# Antibody Fv variants against a YCII-related domain

The target is a YCII-related domain-containing protein, and the sequence used here may be a single domain of it. Its site is a largely helical surface with small strand and loop contributions. All structures and binding outcomes described here are computational predictions, not measurements.

Target sequence: MNQYLITAYDFTDEHALERRMAIRPHHLDGASALKANGNFILGGAMLNDEGKMIGSTMVLQFETEEELEAWKQGEPYITQKVWETVDVKPFKVATVS

Starting Fv: VH: EVQLQESGAELMKPGASVKISCKATGYSITDYAMEWIKQRPGHSLEWIGEIWAKVNYTYYNEKVKGKVTFTADASSNTAYMQLSSLTSEDSAVYYCARKDRGFDYWGQGTTLTVSS VL: DIELTQSPATLSVTPGDSVSLSCRASQSIFASLHWYQQKSHESPRLLIKYASQLESGIPSRFSGSGSGTDFTLSINSVETEDFGVYFCQQAFGLQFTFGGGTKLDIK

The two are predicted to dock like this:
Amino acid sequence: MNQYLITAYDFTDEHALERRMAIRPHHLDGASALKANGNFILGGAMLNDEGKMIGSTMVLQFETEEELEAWKQGEPYITQKVWETVDVKPFKVATVS
Amino acid sequence: EVQLQESGAELMKPGASVKISCKATGYSITDYAMEWIKQRPGHSLEWIGEIWAKVNYTYYNEKVKGKVTFTADASSNTAYMQLSSLTSEDSAVYYCARKDRGFDYWGQGTTLTVSS
Amino acid sequence: DIELTQSPATLSVTPGDSVSLSCRASQSIFASLHWYQQKSHESPRLLIKYASQLESGIPSRFSGSGSGTDFTLSINSVETEDFGVYFCQQAFGLQFTFGGGTKLDIK
Repeated sequence: MNQYLITAYDFTDEHALERRMAIRPHHLDGASALKANGNFILGGAMLNDEGKMIGSTMVLQFETEEELEAWKQGEPYITQKVWETVDVKPFKVATVS
Repeated sequence: EVQLQESGAELMKPGASVKISCKATGYSITDYAMEWIKQRPGHSLEWIGEIWAKVNYTYYNEKVKGKVTFTADASSNTAYMQLSSLTSEDSAVYYCARKDRGFDYWGQGTTLTVSS
Repeated sequence: DIELTQSPATLSVTPGDSVSLSCRASQSIFASLHWYQQKSHESPRLLIKYASQLESGIPSRFSGSGSGTDFTLSINSVETEDFGVYFCQQAFGLQFTFGGGTKLDIK
């Protein structure tokens, strides 16, 4: 499988955090489905100095770029405008003993 | 032991409104979304929508937008669904369900009959 | 909307038979599929999450498989308590849908 590093930053409008928290259960359901399918390696929220969520980092894997694009089309944080920017780069998880 | 107790059966006339309640015990309704599902006799399950009471977030099936309103009262641990402008097509059993990834606990169902 | 097509519509079996029920999605939903059982005059009961994860309290004779668009619920050695209707449900994105159901009848 091809591995990808996804770095996403939230919108910064007055309601951005409220919107993230409302949509977060759906985002986590999607991550659980990816994990069940072998596509999820890790993920988490990026925090500011006050401990508030301002973005997300994920490491996902897919067999094709077409699957990656299908994930984007269904990702609630994208479709419901939680993430303003989404950067996707090829990635390789290191093996550490 | 998680339980969802719905309000009793309703017999309504066309054009009226009805409010169905779903009282949760064994957990707080602020911790999980509450889902609402319709089932007409001999038909499949139809998802109506959900409410996340902690943030008062509601999301509706597009087919029922304007027909249905969800509310919740955290102090009584109860979710509500209001149906307006009732027609015979609204005659069905209505379930509430808790979402913890899947719909893991369901109410007993509220039978709504709309007849002239 | 993502459509789910369940087949067959009805399946008649004798207790002890093993069966497989099909659910097909109109587009890839990865593993975002759940299975429910509904017995006559009862509320639905969650059986399987994310295509293959057995819900706590569900007998091990139930299993699920598949990903993408094709999913299967299997019951190994059907028991008399298993008769009823089985629904698949997709949870990809925010608009959830159910399949039409497969009725499991005694032969």

Numbering is sequential along each chain rather than by an antibody scheme. Binder residues are marked heavy or light. Each variant is built on and compared with the parent, the best design so far.

## The CDR3 loops and their neighbours

The first variant is heavy K99R + light F92V. The lysine, in CDR-H3, hydrogen-bonds to target H26 and forms a salt bridge with D29, while the phenylalanine, in CDR-L3, rests on target G74. Predicted binding is down relative to the parent. Arginine keeps only the salt bridge, and valine hardly reaches G74. Either arginine's fit or the lost ring could be responsible, and neither edit is kept.

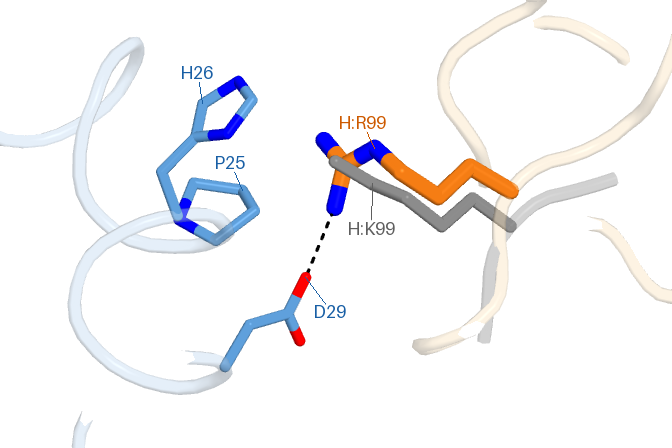
Heavy K99R near target P25, H26 and D29, with the old side chain gray, the new one orange and target residues blue. Only one of the repeated predictions is pictured each time, with dashes for its possible hydrogen bonds; the text follows the consensus of the predictions, so the two can differ.

Heavy W52Y + light A91S replaces a CDR-H2 tryptophan lying against target P25 and a CDR-L3 alanine with no stable target contact. The computed effect on binding is favorable, and this variant becomes the parent. Tyrosine still covers P25, a common pairing of an aromatic ring with proline, and serine finds no consistent partner. These contacts do not explain the gain.

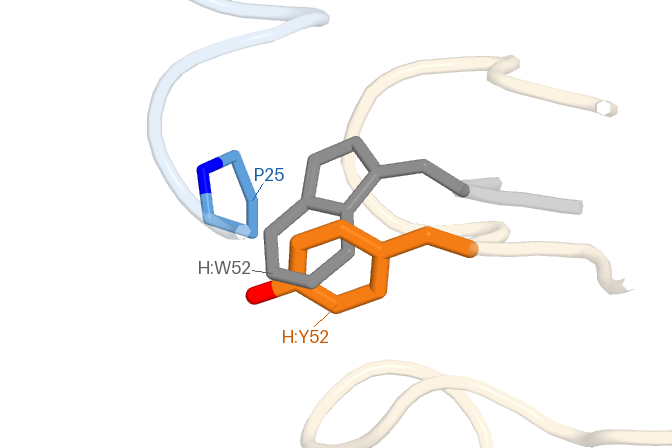
Heavy W52Y beside target P25.

Light Q53L alters a CDR-L2 glutamine that only grazes target A36. The variant is predicted to perform like the parent and is not retained. Leucine makes no lasting target contact, suggesting that this position is peripheral.

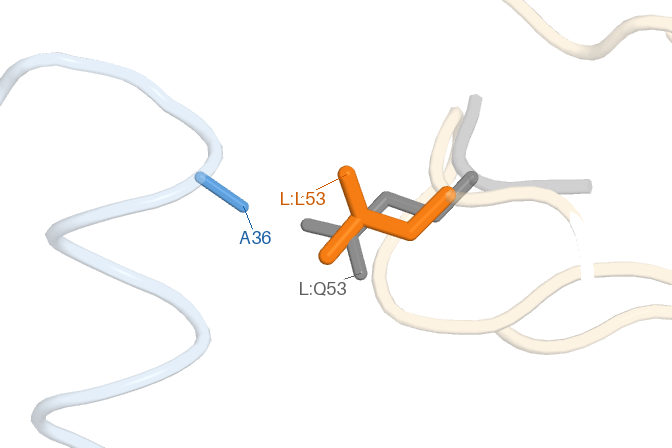
Light Q53L near target A36.

Light L94I changes a CDR-L3 leucine seated against target H26, P76 and Q80. According to the model, the edit increases binding, and it is carried forward. Isoleucine keeps those partners, and light F96 now also meets H26. Branching closer to the backbone may settle the loop more snugly around the histidine.

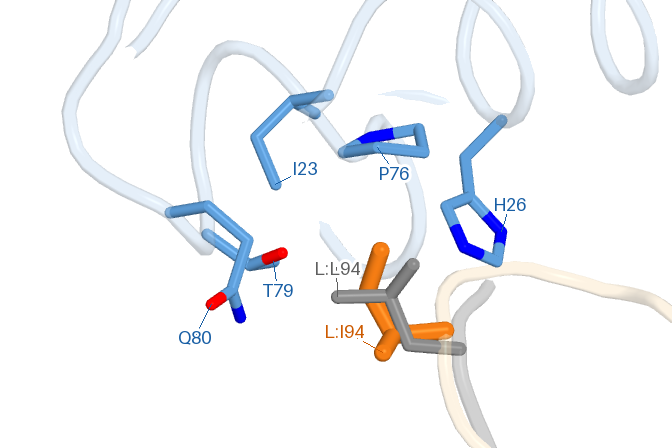
Light L94I among target I23, H26, P76, T79 and Q80.

Heavy E50Q + light F96H edits two partners of target H26: a CDR-H2 glutamate that hydrogen-bonds to it and the phenylalanine now against it. Modelled binding falls, so the parent stands. Glutamine preserves the hydrogen bond, but the new histidine loses hold of the target, while light Y50 and S91 gain hydrogen bonds to target D29. The cost may lie in the lost packing, the lost charge or both.

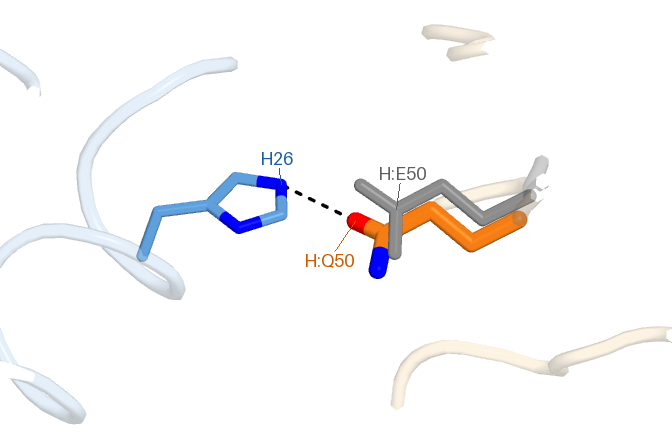
Heavy E50Q beside target H26.

## Light-chain contacts around target A33

Light Y50H replaces a CDR-L2 tyrosine spread across target S32, A33 and A36. Its predicted effect on binding is unfavorable, and it is dropped. Histidine touches the same residues, while target H26 loses light F96 and gains heavy Y57. The smaller, more polar ring plausibly covers this stretch of short side chains less well.

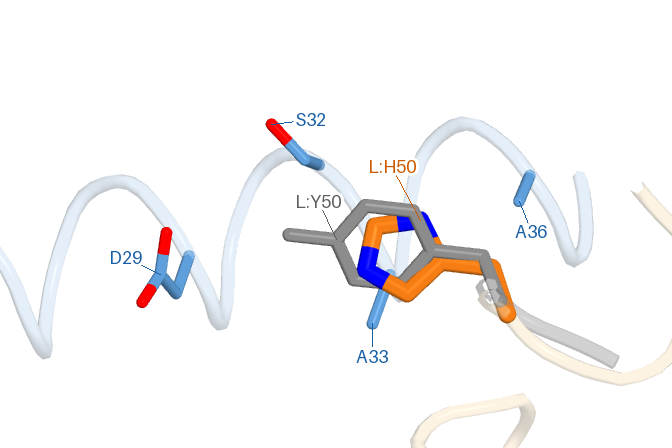
Light Y50H with target D29, S32, A33 and A36.

Light S32I changes a CDR-L1 serine that just brushes target A33. The variant is predicted to underperform the parent by a wide margin and is discarded. Isoleucine does pack against A33, so added contact is no guarantee of a gain. Its branched bulk may crowd a space suited to a small residue.

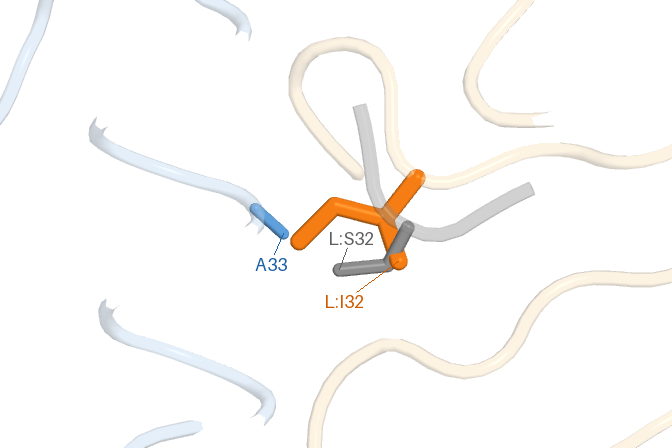
Light S32I beside target A33.

## CDR-H2 and CDR-L1

Heavy Y57L replaces a CDR-H2 tyrosine lying over target A22 and I23. In the model it sharply decreases binding and is not kept. Leucine reaches A22 but not I23, heavy V55 comes away from A22, and heavy Y59 meets target H26. The broad ring probably helps seat the whole loop.

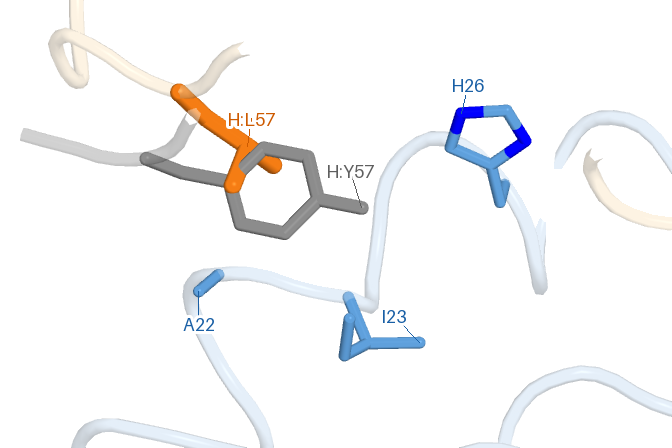
Heavy Y57L with target A22, I23 and H26.

Heavy Y57L + light A31V combines that edit with one at a CDR-L1 alanine touching target A36 and N37. Predicted binding is far below the parent's, and the pair is set aside. Leucine contacts target A22 and P25, and valine only N37. Heavy Y52 hydrogen-bonds to target D29, and heavy Y59 bonds to the A22 backbone and touches H26. Meanwhile, heavy V55 loses target A22 and light I94 loses P76. The binder appears to shift without making up for the tyrosine.

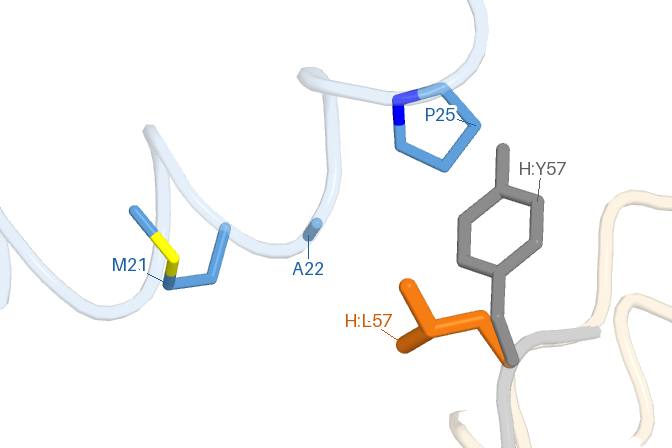
Heavy Y57L near target M21, A22 and P25, with the old binder laid onto the new pose.

Heavy Y57V + light F30R exchanges the same tyrosine and a CDR-L1 phenylalanine nestled among target L34, F62, E67, A70 and W71. The computed effect on binding is strongly unfavorable, and the parent remains. The variant cannot be placed reliably on the target, so its contacts are unknown. Arginine likely suits this mostly hydrophobic patch poorly, although losing the tyrosine could be enough by itself.

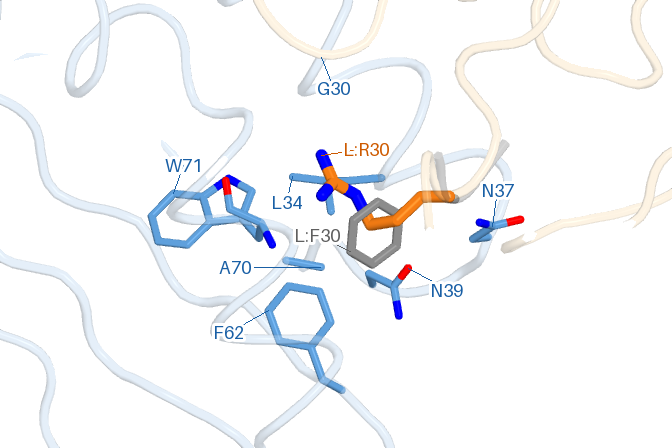
Light F30R with target L34, N37, F62, A70 and W71.

Heavy Y57I puts isoleucine in place of the ring over target A22 and I23. The variant is expected to bind far less well than the parent and is dropped. As with leucine, I23 is lost and heavy V55 leaves A22. Heavy Y59 gains contacts with the target A22 backbone and H26, and the light G93 backbone hydrogen-bonds to H26. Hydrophobicity without tyrosine's reach and shape seems insufficient here.

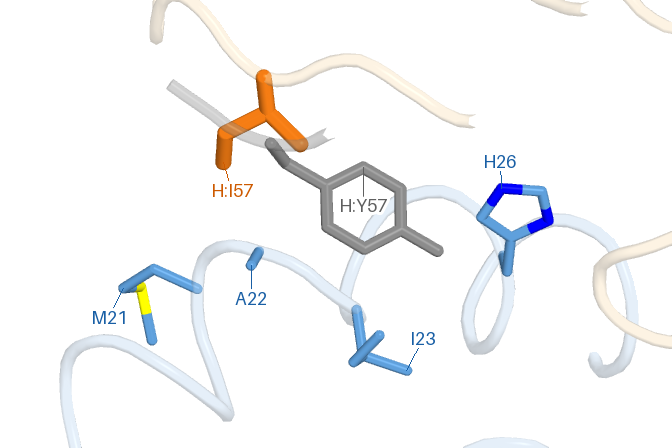
Heavy Y57I with target M21, A22, I23 and H26.

## Heavy-chain contacts around target H26 and D29

Heavy E50I replaces the glutamate hydrogen-bonded to target H26. The model indicates decreased binding, leaving the parent in place. Isoleucine packs against H26 but cannot supply that bond, and light F96 loses its contact with the histidine. A polar partner at this position probably helps orient the imidazole ring.

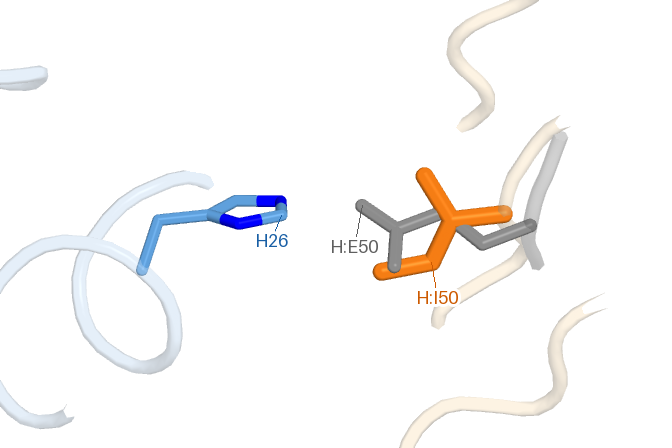
Heavy E50I beside target H26.

Heavy K99F removes the lysine that, in the current parent, forms a salt bridge with target D29. Predicted binding is up, and the edit is adopted. Phenylalanine lies against D29, light Y50 now packs against and hydrogen-bonds to that aspartate, and heavy E50 adds packing with target H26. A closer fit, with a neighbour supplying the polar partner, may outweigh the lost charge pair.

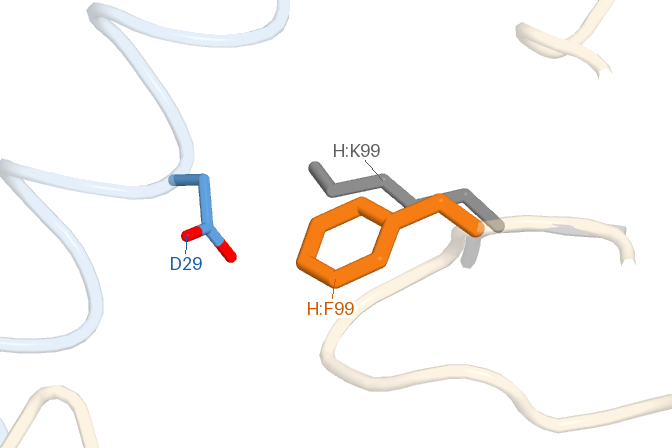
Heavy K99F beside target D29.

Heavy A33L + heavy K54L alters positions in CDR-H1 and CDR-H2, neither in regular contact with the target. The modelled effect on binding is favorable, and both edits join the parent. Heavy L33 reaches target P25 and H26, whereas heavy L54 still has no stable partner. Filling space beside P25 is a plausible explanation, but neither edit is tested alone.

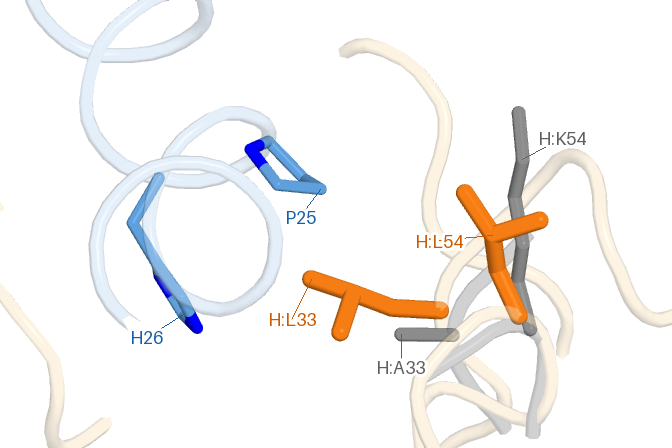
Heavy A33L + heavy K54L with target P25 and H26.

## The interface rim and CDR-L1

Heavy Y59F removes the hydroxyl from a CDR-H2 tyrosine that skims target Q80. According to the model, binding is essentially unaffected, and the parent is retained. Phenylalanine makes the same marginal contact, suggesting that the hydroxyl contributes little.

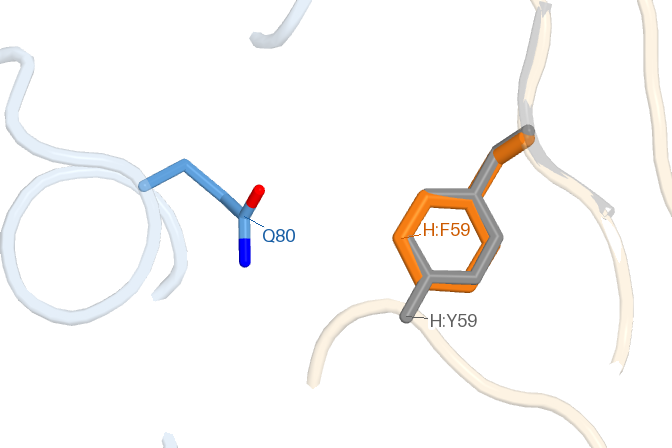
Heavy Y59F near target Q80.

Heavy R101Y + light F30D replaces a CDR-H3 arginine in faint contact with target D29 and the phenylalanine among target L34, F62, E67, A70 and W71. The pair greatly decreases computed binding and is discarded. No dependable arrangement of the complex emerges. A carboxylate would likely be costly to bury in that patch, though the two edits cannot be separated.

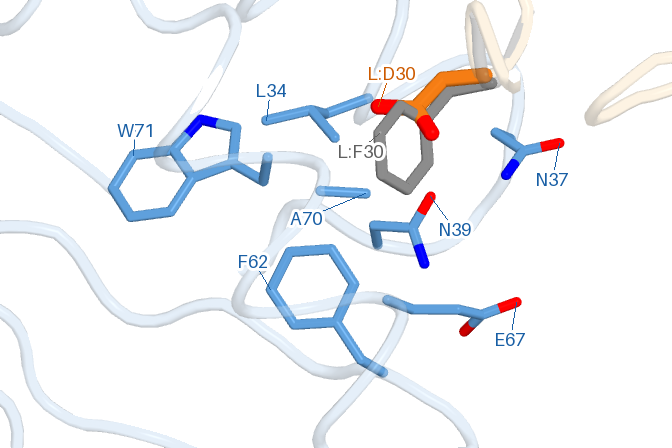
Light F30D near target L34, F62, E67, A70 and W71, with the variant laid onto the earlier design's pose.

Light A31Q lengthens an alanine that in this parent touches target N37. Predicted binding is down, and the edit is not kept. Glutamine contacts both A36 and N37, which does not explain the loss. Confining a flexible polar side chain may cost more than the contact returns.

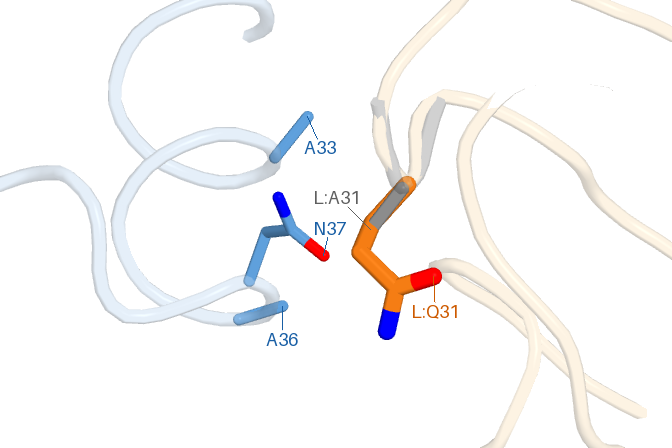
Light A31Q with target A33, A36 and N37.

## The whole interface

The best design carries heavy A33L + W52Y + K54L + K99F and light A91S + L94I. It is predicted to bind far better than the starting Fv, with a confidently modelled interface.

Final Fv: VH: EVQLQESGAELMKPGASVKISCKATGYSITDYLMEWIKQRPGHSLEWIGEIYALVNYTYYNEKVKGKVTFTADASSNTAYMQLSSLTSEDSAVYYCARFDRGFDYWGQGTTLTVSS VL: DIELTQSPATLSVTPGDSVSLSCRASQSIFASLHWYQQKSHESPRLLIKYASQLESGIPSRFSGSGSGTDFTLSINSVETEDFGVYFCQQSFGIQFTFGGGTKLDIK

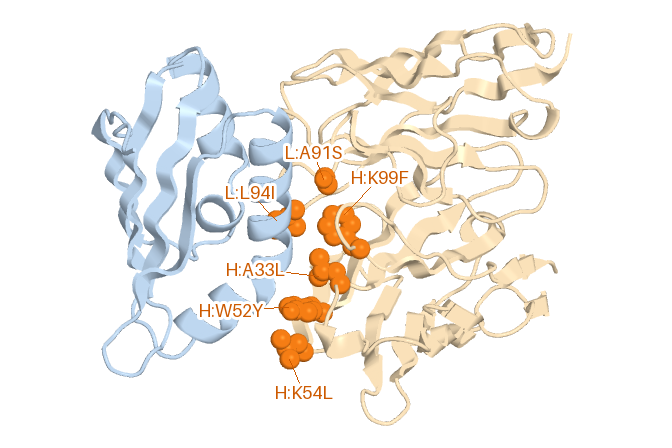
The final complex, with the target pale blue, the binder pale orange and side chains that differ from the start as orange spheres.

The predictions favor aromatic rings on two hydrophobic patches: heavy Y57 over target A22 and I23, and light F30 among target L34, F62, A70 and W71. The case for light F30 is less direct, since it is only edited alongside other positions.

Around target P25 and H26, they favor packing from heavy L33 and Y52 and light I94 and F96, with hydrogen bonds to H26 from heavy E50 and the light G93 backbone. At target D29, they prefer phenylalanine to lysine at heavy 99, with light Y50 and S91 supplying hydrogen bonds. Small residues are preferred at light 31 and 32, while light 53 and heavy 59 tolerate the edits tried.

On this evidence, the changes to avoid are branched aliphatic residues at heavy 57, charge at light 30, added bulk at light 31 or 32, histidine at light 50 and loss of the hydrogen-bonding side chain at heavy 50.